# Side-chain changes in a minibinder against RfaY

The binder covers a mostly helical surface of the Helicobacter sp. UBA3407 lipopolysaccharide core heptose(II) kinase RfaY. This surface runs from an aromatic patch and its neighbouring loop to a stretch rich in leucine and lysine. The 75-residue minibinder meets it with helices 2 and 3 and the loop between them. All structures and binding outcomes here are computed, and none is measured in an assay.

Target: MLEYIEGECISNIILNDEIKTKIKAKVEELHRHNMVMGDIQTSNFILSHGEIRIIDCSGKYPNAYRKAEDRFNLWNRLGIAPTTTDFYCFLVSYEKFLKQQIRLLKRKILYKINPLHLAK

Starting binder: MKKSKEELASELISALEKLASSGSSSIYDLFAQTMEVIMLLTRLILKLVGEEEDEEEEEENRKFMKYMKYAMENA

The predicted pose of the binder on its target:
Amino acid sequence: MLEYIEGECISNIILNDEIKTKIKAKVEELHRHNMVMGDIQTSNFILSHGEIRIIDCSGKYPNAYRKAEDRFNLWNRLGIAPTTTDFYCFLVSYEKFLKQQIRLLKRKILYKINPLHLAK
Amino acid sequence: MKKSKEELASELISALEKLASSGSSSIYDLFAQTMEVIMLLTRLILKLVGEEEDEEEEEENRKFMKYMKYAMENA
Repeated sequence: MLEYIEGECISNIILNDEIKTKIKAKVEELHRHNMVMGDIQTSNFILSHGEIRIIDCSGKYPNAYRKAEDRFNLWNRLGIAPTTTDFYCFLVSYEKFLKQQIRLLKRKILYKINPLHLAK
Repeated sequence: MKKSKEELASELISALEKLASSGSSSIYDLFAQTMEVIMLLTRLILKLVGEEEDEEEEEENRKFMKYMKYAMENA
């Protein structure tokens, strides 16, 4: 099912510094109004008449941790460094690190030993 | 560059000793020390089954470490 799109999705354009600055400002505005985006990626932003618009992907209750996740994802997915950080930014990075370690172990150990070793 | 399982085990023991003795450290230091333990444990487990992190996986770990430092310094 295709989402309805008006304007140009930023996944179809090259992100220059001007566009990155506008994206950052828009997400910071959301946070100042106690809202979170929750799914930061190029497909969720539309450039329309020189302005950035967010496709409504928010369904999550806002809290400081989720705002910190938005900031991490701006940096990690779009190359946009957050203006300010807090302890929750640290914890988000810790969580992502843990998930990466678990993913490494699952991919390289579980699938390697999943076939039964009948000849030992 | 590539460490043996014995070298990794020795480093893990040192990291665990540091973590166990760090009662005077900040909460940030405590989390960083547990992260080091987890990283070393992951590497040792992979080595024991004949695996290693590739360059892309090492880079991703460095990226998380870089962001953590950024977050601490700009808090």

Each variant changes binder residues in the reference, the best design so far, which is initially the starting binder.

## Asp54Ser + Glu57Trp

Loop residue Asp54 grazes target Lys108, while Glu57 on helix 3 touches target Leu104 and forms salt bridges with Arg107 and Lys108. Predicted binding is essentially unchanged, so the reference stays. Ser54 makes no lasting contact, and Trp57 lies against target Gln100, Gln101 and Leu104, hydrogen bonding to Gln101. The new packing may offset the lost salt bridges.

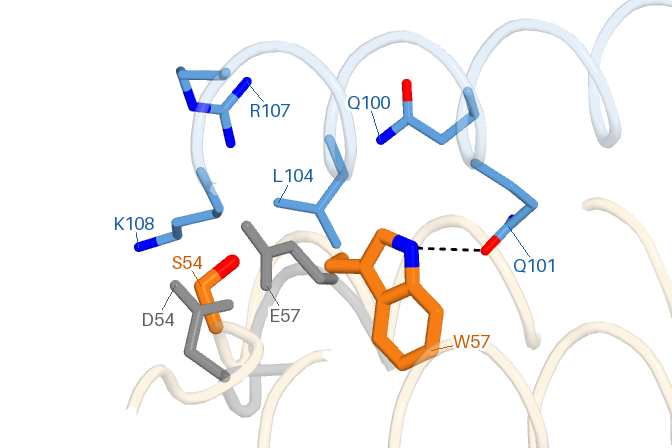
Asp54Ser + Glu57Trp near target Gln101, Leu104, Arg107 and Lys108, with old side chains gray, new ones orange and target residues blue. In every panel, a dashed line is a polar contact in that particular model; a bond that most other predictions lack is treated as absent in the text.

## Glu57Arg + Tyr67Gln

Glu57 pairs with target Arg107 and Lys108, and Tyr67 on helix 3 nestles among target Phe72, Trp75, Pro82, Cys89 and Ser93. The variant ranks far worse. Arg57 keeps only target Leu104, while Gln67 touches target Trp75 and hydrogen bonds to Asn76 and Ser93. Charge repulsion and lost aromatic packing could both contribute.

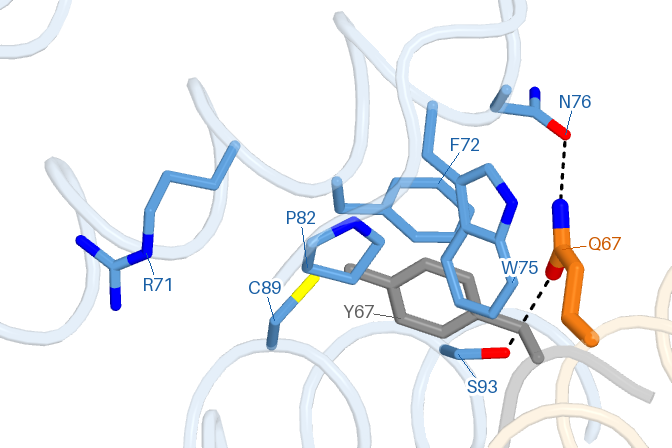
Tyr67Gln among target Phe72, Trp75, Asn76, Pro82 and Ser93.

## Val49Ala + Ala75Gln

Val49, ending helix 2, touches target Ile109 and has a backbone hydrogen bond to Lys112. The terminal Ala75 has one to target Thr85. Predicted binding is improved, and both changes enter the reference. Ala49 keeps only its hydrogen bond, and Gln75 brushes target Thr85 and Phe87. These sparse contacts do not explain the gain.

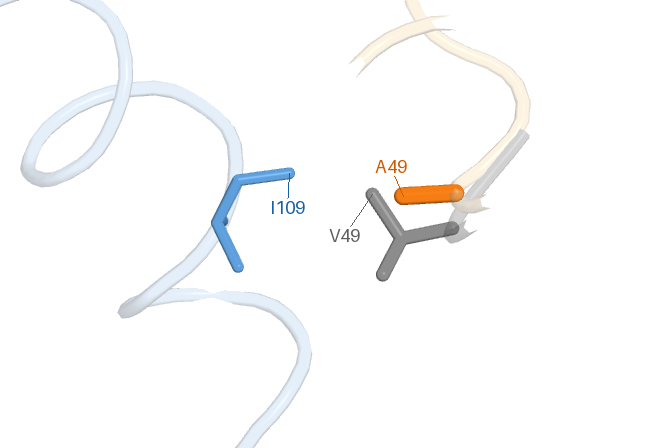
Val49Ala beside target Ile109.

## Phe31Tyr + Asn74Thr

Phe31 on helix 2 sits against target Phe87, Phe90, Leu91 and Tyr94, while Asn74 on helix 3 bonds backbone to backbone with target Thr85. The calculation disfavors this pair. Tyr31 keeps the same neighbours, and Thr74 hydrogen bonds to target Thr85 without the backbone pairing. The cost may come from that loss or from placing a hydroxyl in a nonpolar patch.

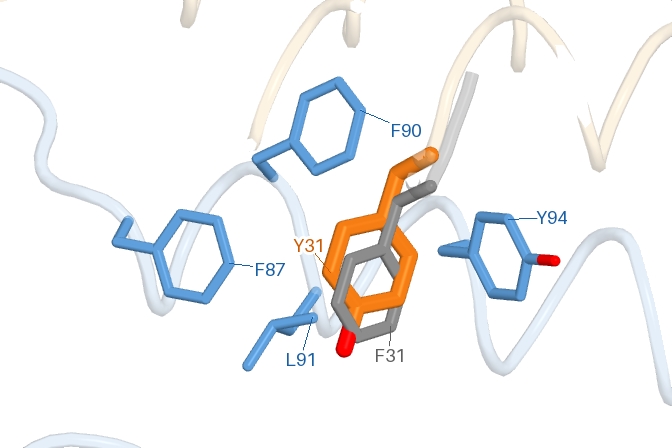
Phe31Tyr against target Phe87, Phe90, Leu91 and Tyr94.

## Tyr67Trp + Asn74Leu

Tyr67 occupies the site around target Trp75 and hydrogen bonds to the backbone of Phe72, while Asn74 holds target Thr85. Predicted binding is greatly reduced. Trp67 keeps its packing partners but bonds to the backbone of target Cys89, and Leu74 touches target Pro82 and Thr85 without hydrogen bonds. Binder Tyr70 also loses its bond to target Pro82, suggesting a disturbed fit along this loop.

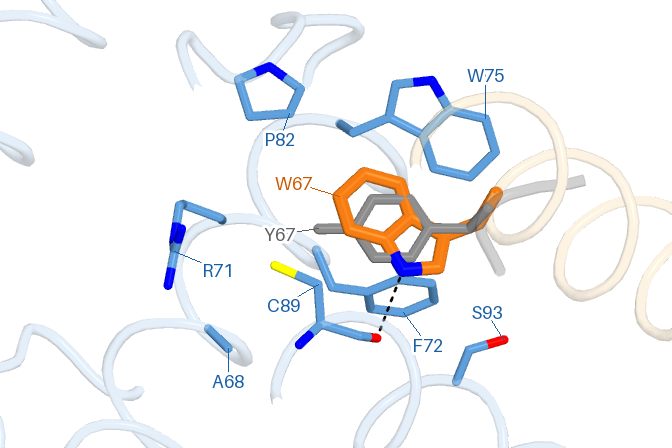
Tyr67Trp among target Phe72, Trp75, Pro82 and Cys89.

## Glu52Asp + Ala71Leu

Loop residue Glu52 makes a backbone hydrogen bond to target Lys108. Ala71 on helix 3 makes one to target Thr85 and touches Cys89 and Phe90. This variant ranks better and becomes the reference. Asp52 keeps its bond, and Leu71 rests against target Thr85, Cys89 and Phe90. Leucine plausibly fills this largely nonpolar spot more fully, though the two changes are not tested separately.

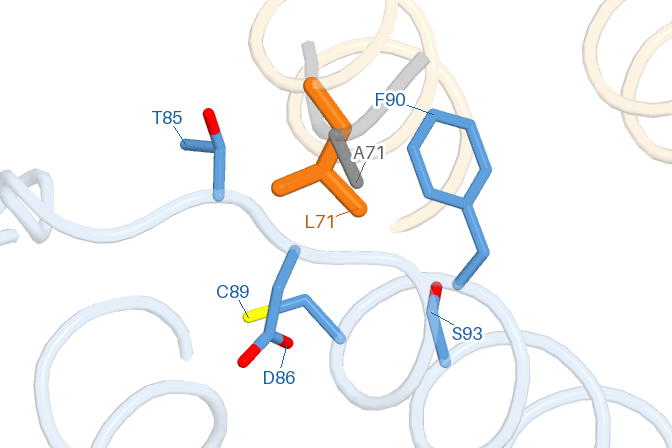
Ala71Leu beside target Thr85, Cys89 and Phe90.

## Glu51Asn + Lys66Pro

Loop residue Glu51 lies along target Lys108 and forms a salt bridge with Lys112, while Lys66 leans on target Trp75. Predicted binding is reduced. Both new residues make only marginal contact with those partners. The salt bridge is gone, but proline is the likelier cause, since it interrupts backbone hydrogen bonding within helix 3.

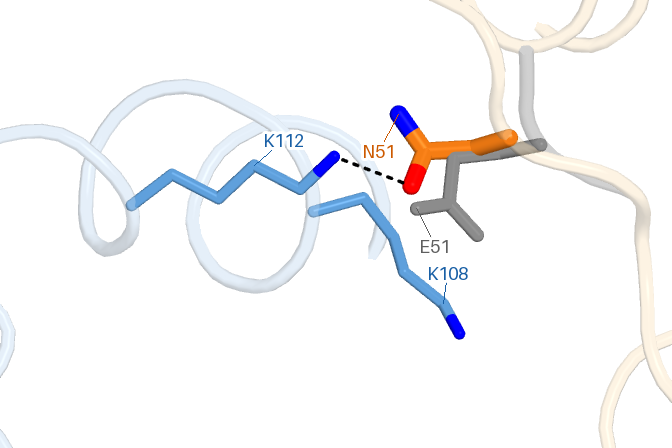
Glu51Asn near target Lys108 and Lys112.

## Ile38His + Thr42Tyr

On helix 2, Ile38 contacts target Phe97, Leu98 and Gln101, while Thr42 hydrogen bonds to target Gln101 and touches Leu105. The calculation strongly disfavors the variant. His38 adds a hydrogen bond to target Tyr94, Tyr42 reaches target Leu104, and neither retains Gln101. A polar ring and a bulky one probably fit poorly between these closely packed helices.

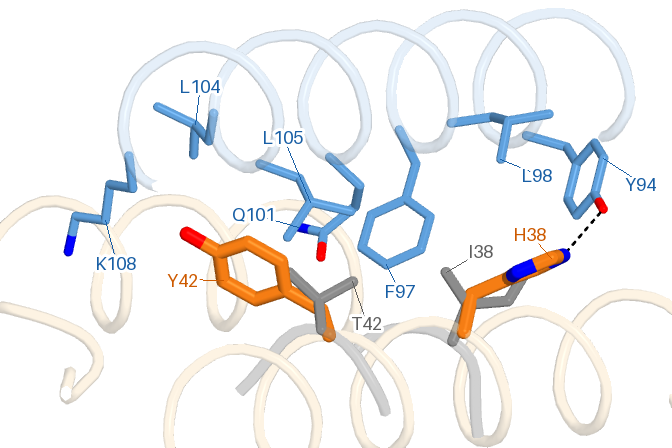
Ile38His + Thr42Tyr facing target Tyr94, Phe97, Gln101 and Leu105.

## Glu51Ala + Glu53Val

Glu51 pairs with target Lys112, and its loop neighbour Glu53 touches target Leu104. The ranking is about the same, and the reference stands. Ala51 and Val53 only skim the target, which suggests that the original contacts, salt bridge included, contribute little.

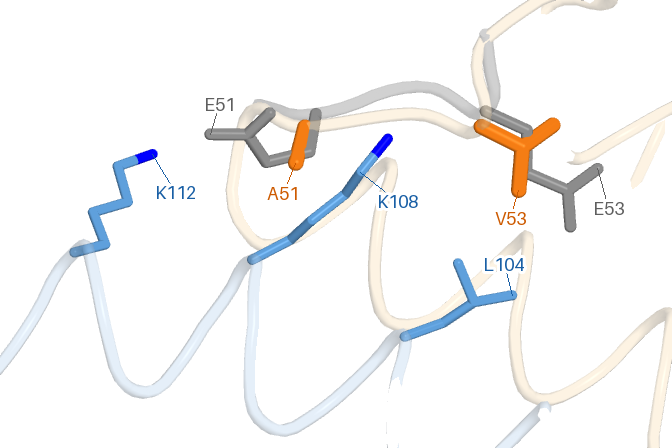
Glu51Ala + Glu53Val near target Leu104, Lys108 and Lys112.

## Glu57Asp + Tyr70Phe

Glu57 bridges target Arg107 and Lys108. Tyr70 on helix 3 covers target Ala81, Pro82 and Thr85, hydrogen bonding to the Pro82 backbone. The calculation shows no clear preference, so neither change is kept. Asp57 retains one salt bridge, to target Arg107, while Phe70 loses the hydrogen bond but adds contact with target Trp75. The ring appears to matter more than its hydroxyl.

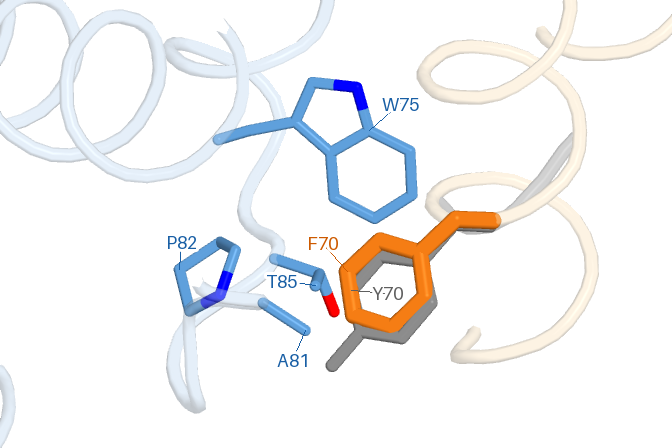
Tyr70Phe beside target Trp75, Ala81, Pro82 and Thr85.

## Phe31Met + Glu51Gly

Phe31 sits in the target's aromatic patch, and Glu51 meets target Lys108 and Lys112. Predicted binding is about level, leaving the reference in place. Met31 reaches all four of phenylalanine's partners, while Gly51 has no persistent contact. A flexible nonpolar chain can apparently stand in for the ring.

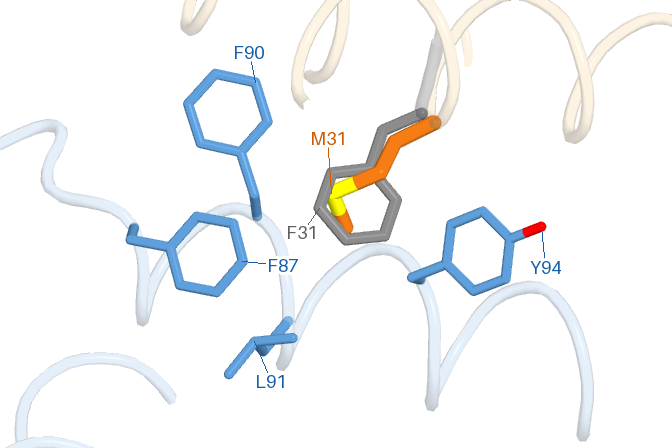
Phe31Met against target Phe87, Phe90, Leu91 and Tyr94.

## Lys63Arg + Phe64Gln

On helix 3, Lys63 hydrogen bonds with target Trp75 and Asn76, and Phe64 lies among target Phe72, Lys96, Phe97 and Gln100. The variant ranks alongside the reference without replacing it. Arg63 engages target Asn76 more extensively. Gln64 still touches both target phenylalanines and hydrogen bonds to Gln100 and the Phe97 backbone, perhaps compensating for the missing ring.

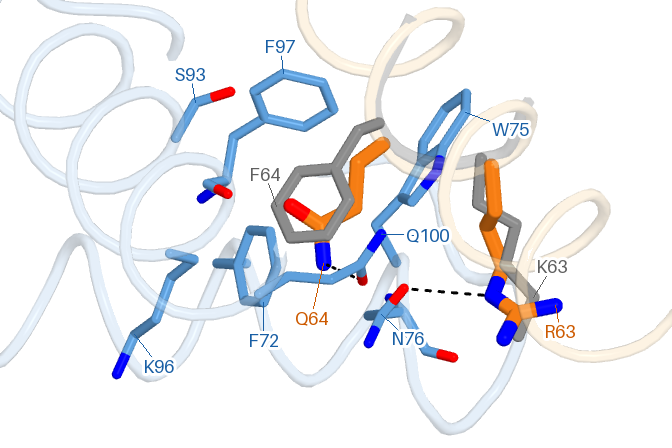
Lys63Arg + Phe64Gln near target Phe72, Asn76, Phe97 and Gln100.

## Leu71Ala + Gln75Ala

Leu71 contacts target Thr85, Cys89 and Phe90, and in this reference Gln75 touches target Phe90 and bonds to the Thr85 backbone. With both alanines restored, predicted binding is reduced. Ala71 keeps the same neighbours with less surface to offer, and Ala75 loses target Phe90. Thinner coverage of this patch is a likely reason, though each change's share is unknown.

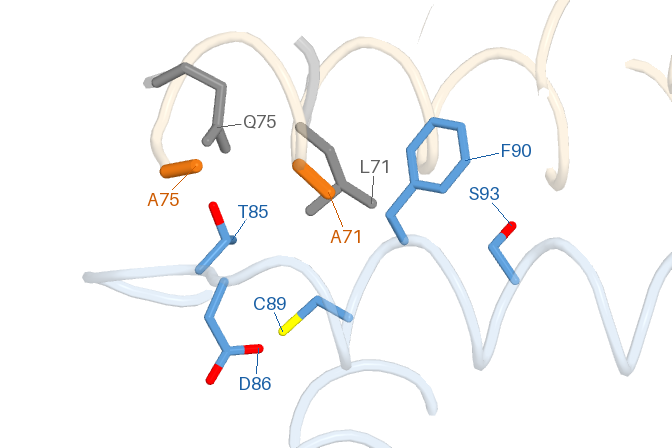
Leu71Ala + Gln75Ala beside target Thr85, Cys89 and Phe90.

## Asn61Tyr + Tyr70Trp

Asn61 on helix 3 hydrogen bonds to target Gln101, and Tyr70 to the backbone of target Pro82. The pair ranks much worse. Both bonds disappear as Tyr61 settles against target Phe97 and Trp70 extends to target Trp75. Binder Lys63 also loses its hydrogen bonds, so the added bulk may displace helix 3.

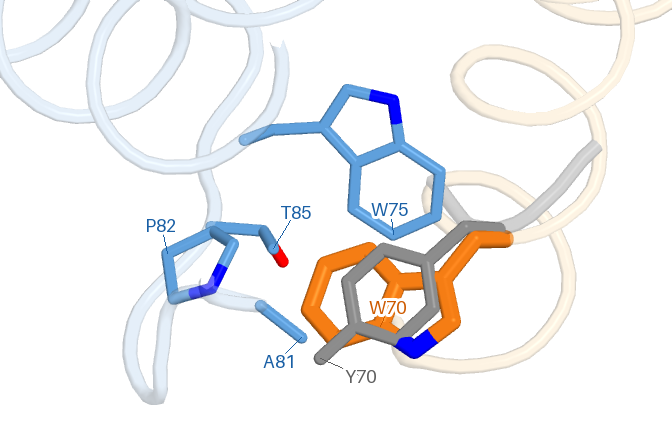
Tyr70Trp beside target Trp75, Ala81, Pro82 and Thr85.

## Glu51Ala + Phe64Gln

Glu51 pairs with target Lys112, while Phe64 contacts target Phe72, Lys96, Phe97 and Gln100. Predicted binding is effectively unchanged, and the reference holds. Ala51 gives up the salt bridge, and Gln64 again touches both target rings and bonds to the Phe97 backbone. Both positions appear tolerant of these replacements.

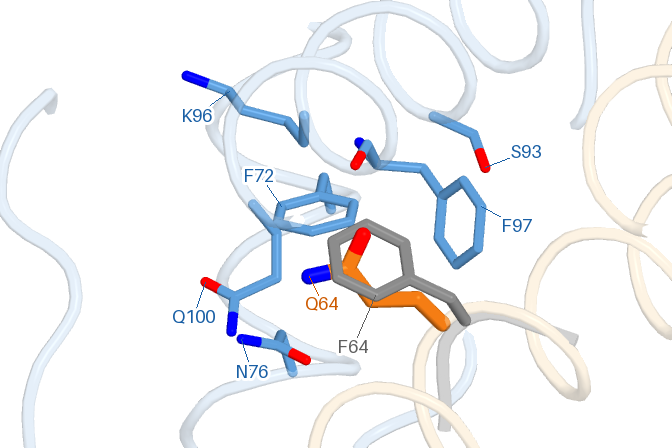
Phe64Gln among target Phe72, Lys96, Phe97 and Gln100.

## Ala49Ser + Lys63Arg

Ala49 has a backbone hydrogen bond to target Lys112, and Lys63 bonds with target Trp75 and Asn76. The calculation neither favors nor disfavors the pair, which is not kept. Ser49 trades its bond for contact with target Ile109, and Arg63 keeps both partners. These modest exchanges probably leave the fit much as it is.

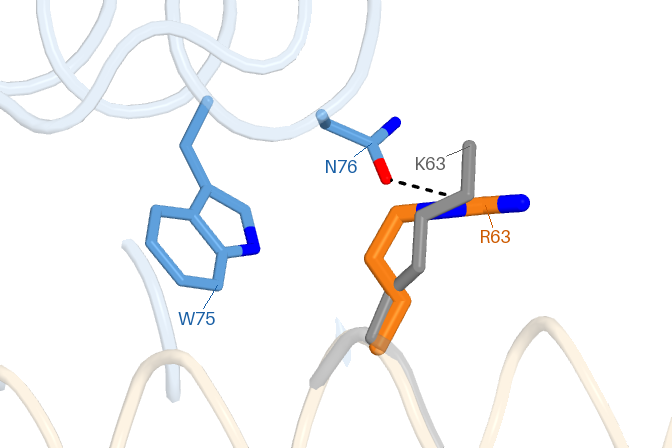
Lys63Arg beside target Trp75 and Asn76.

## The final design and what the target wants

The best design is the starting binder with Val49Ala + Glu52Asp + Ala71Leu + Ala75Gln. It ranks better than the start, and its interface is predicted with confidence.

Final binder: MKKSKEELASELISALEKLASSGSSSIYDLFAQTMEVIMLLTRLILKLAGEDEDEEEEEENRKFMKYMKYLMENQ

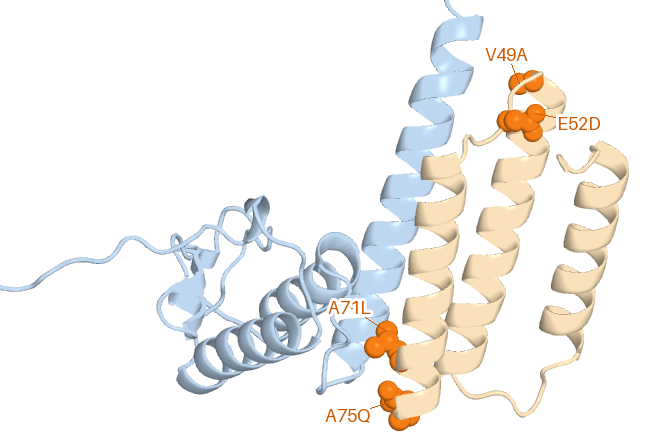
The final complex, with the target pale blue, the binder pale orange and side chains that differ from the start as orange spheres.

Because every variant pairs two changes, preferences at single positions remain inferences. On binder helix 3, the predictions favor close packing around target Trp75, Pro82 and Phe90: tyrosine at 67, tyrosine or phenylalanine at 70, and leucine at 71 together with glutamine at 75. They also favor keeping binder Asn61 and Asn74, which hydrogen bond to target Gln101 and Thr85 respectively. On helix 2, they favor nonpolar phenylalanine or methionine at 31 and the compact, branched Ile38 and Thr42.

The predictions tolerate several replacements at binder loop positions 51, 53 and 54, as well as arginine at 63, glutamine at 64, and aspartate or tryptophan at 57. They disfavor variants with proline inside helix 3 or arginine at 57, opposite the target's basic residues. They also argue against adding bulk indiscriminately: variants that introduce rings at 38, 42 or 61, or tryptophan at 67 or 70, all rank far worse.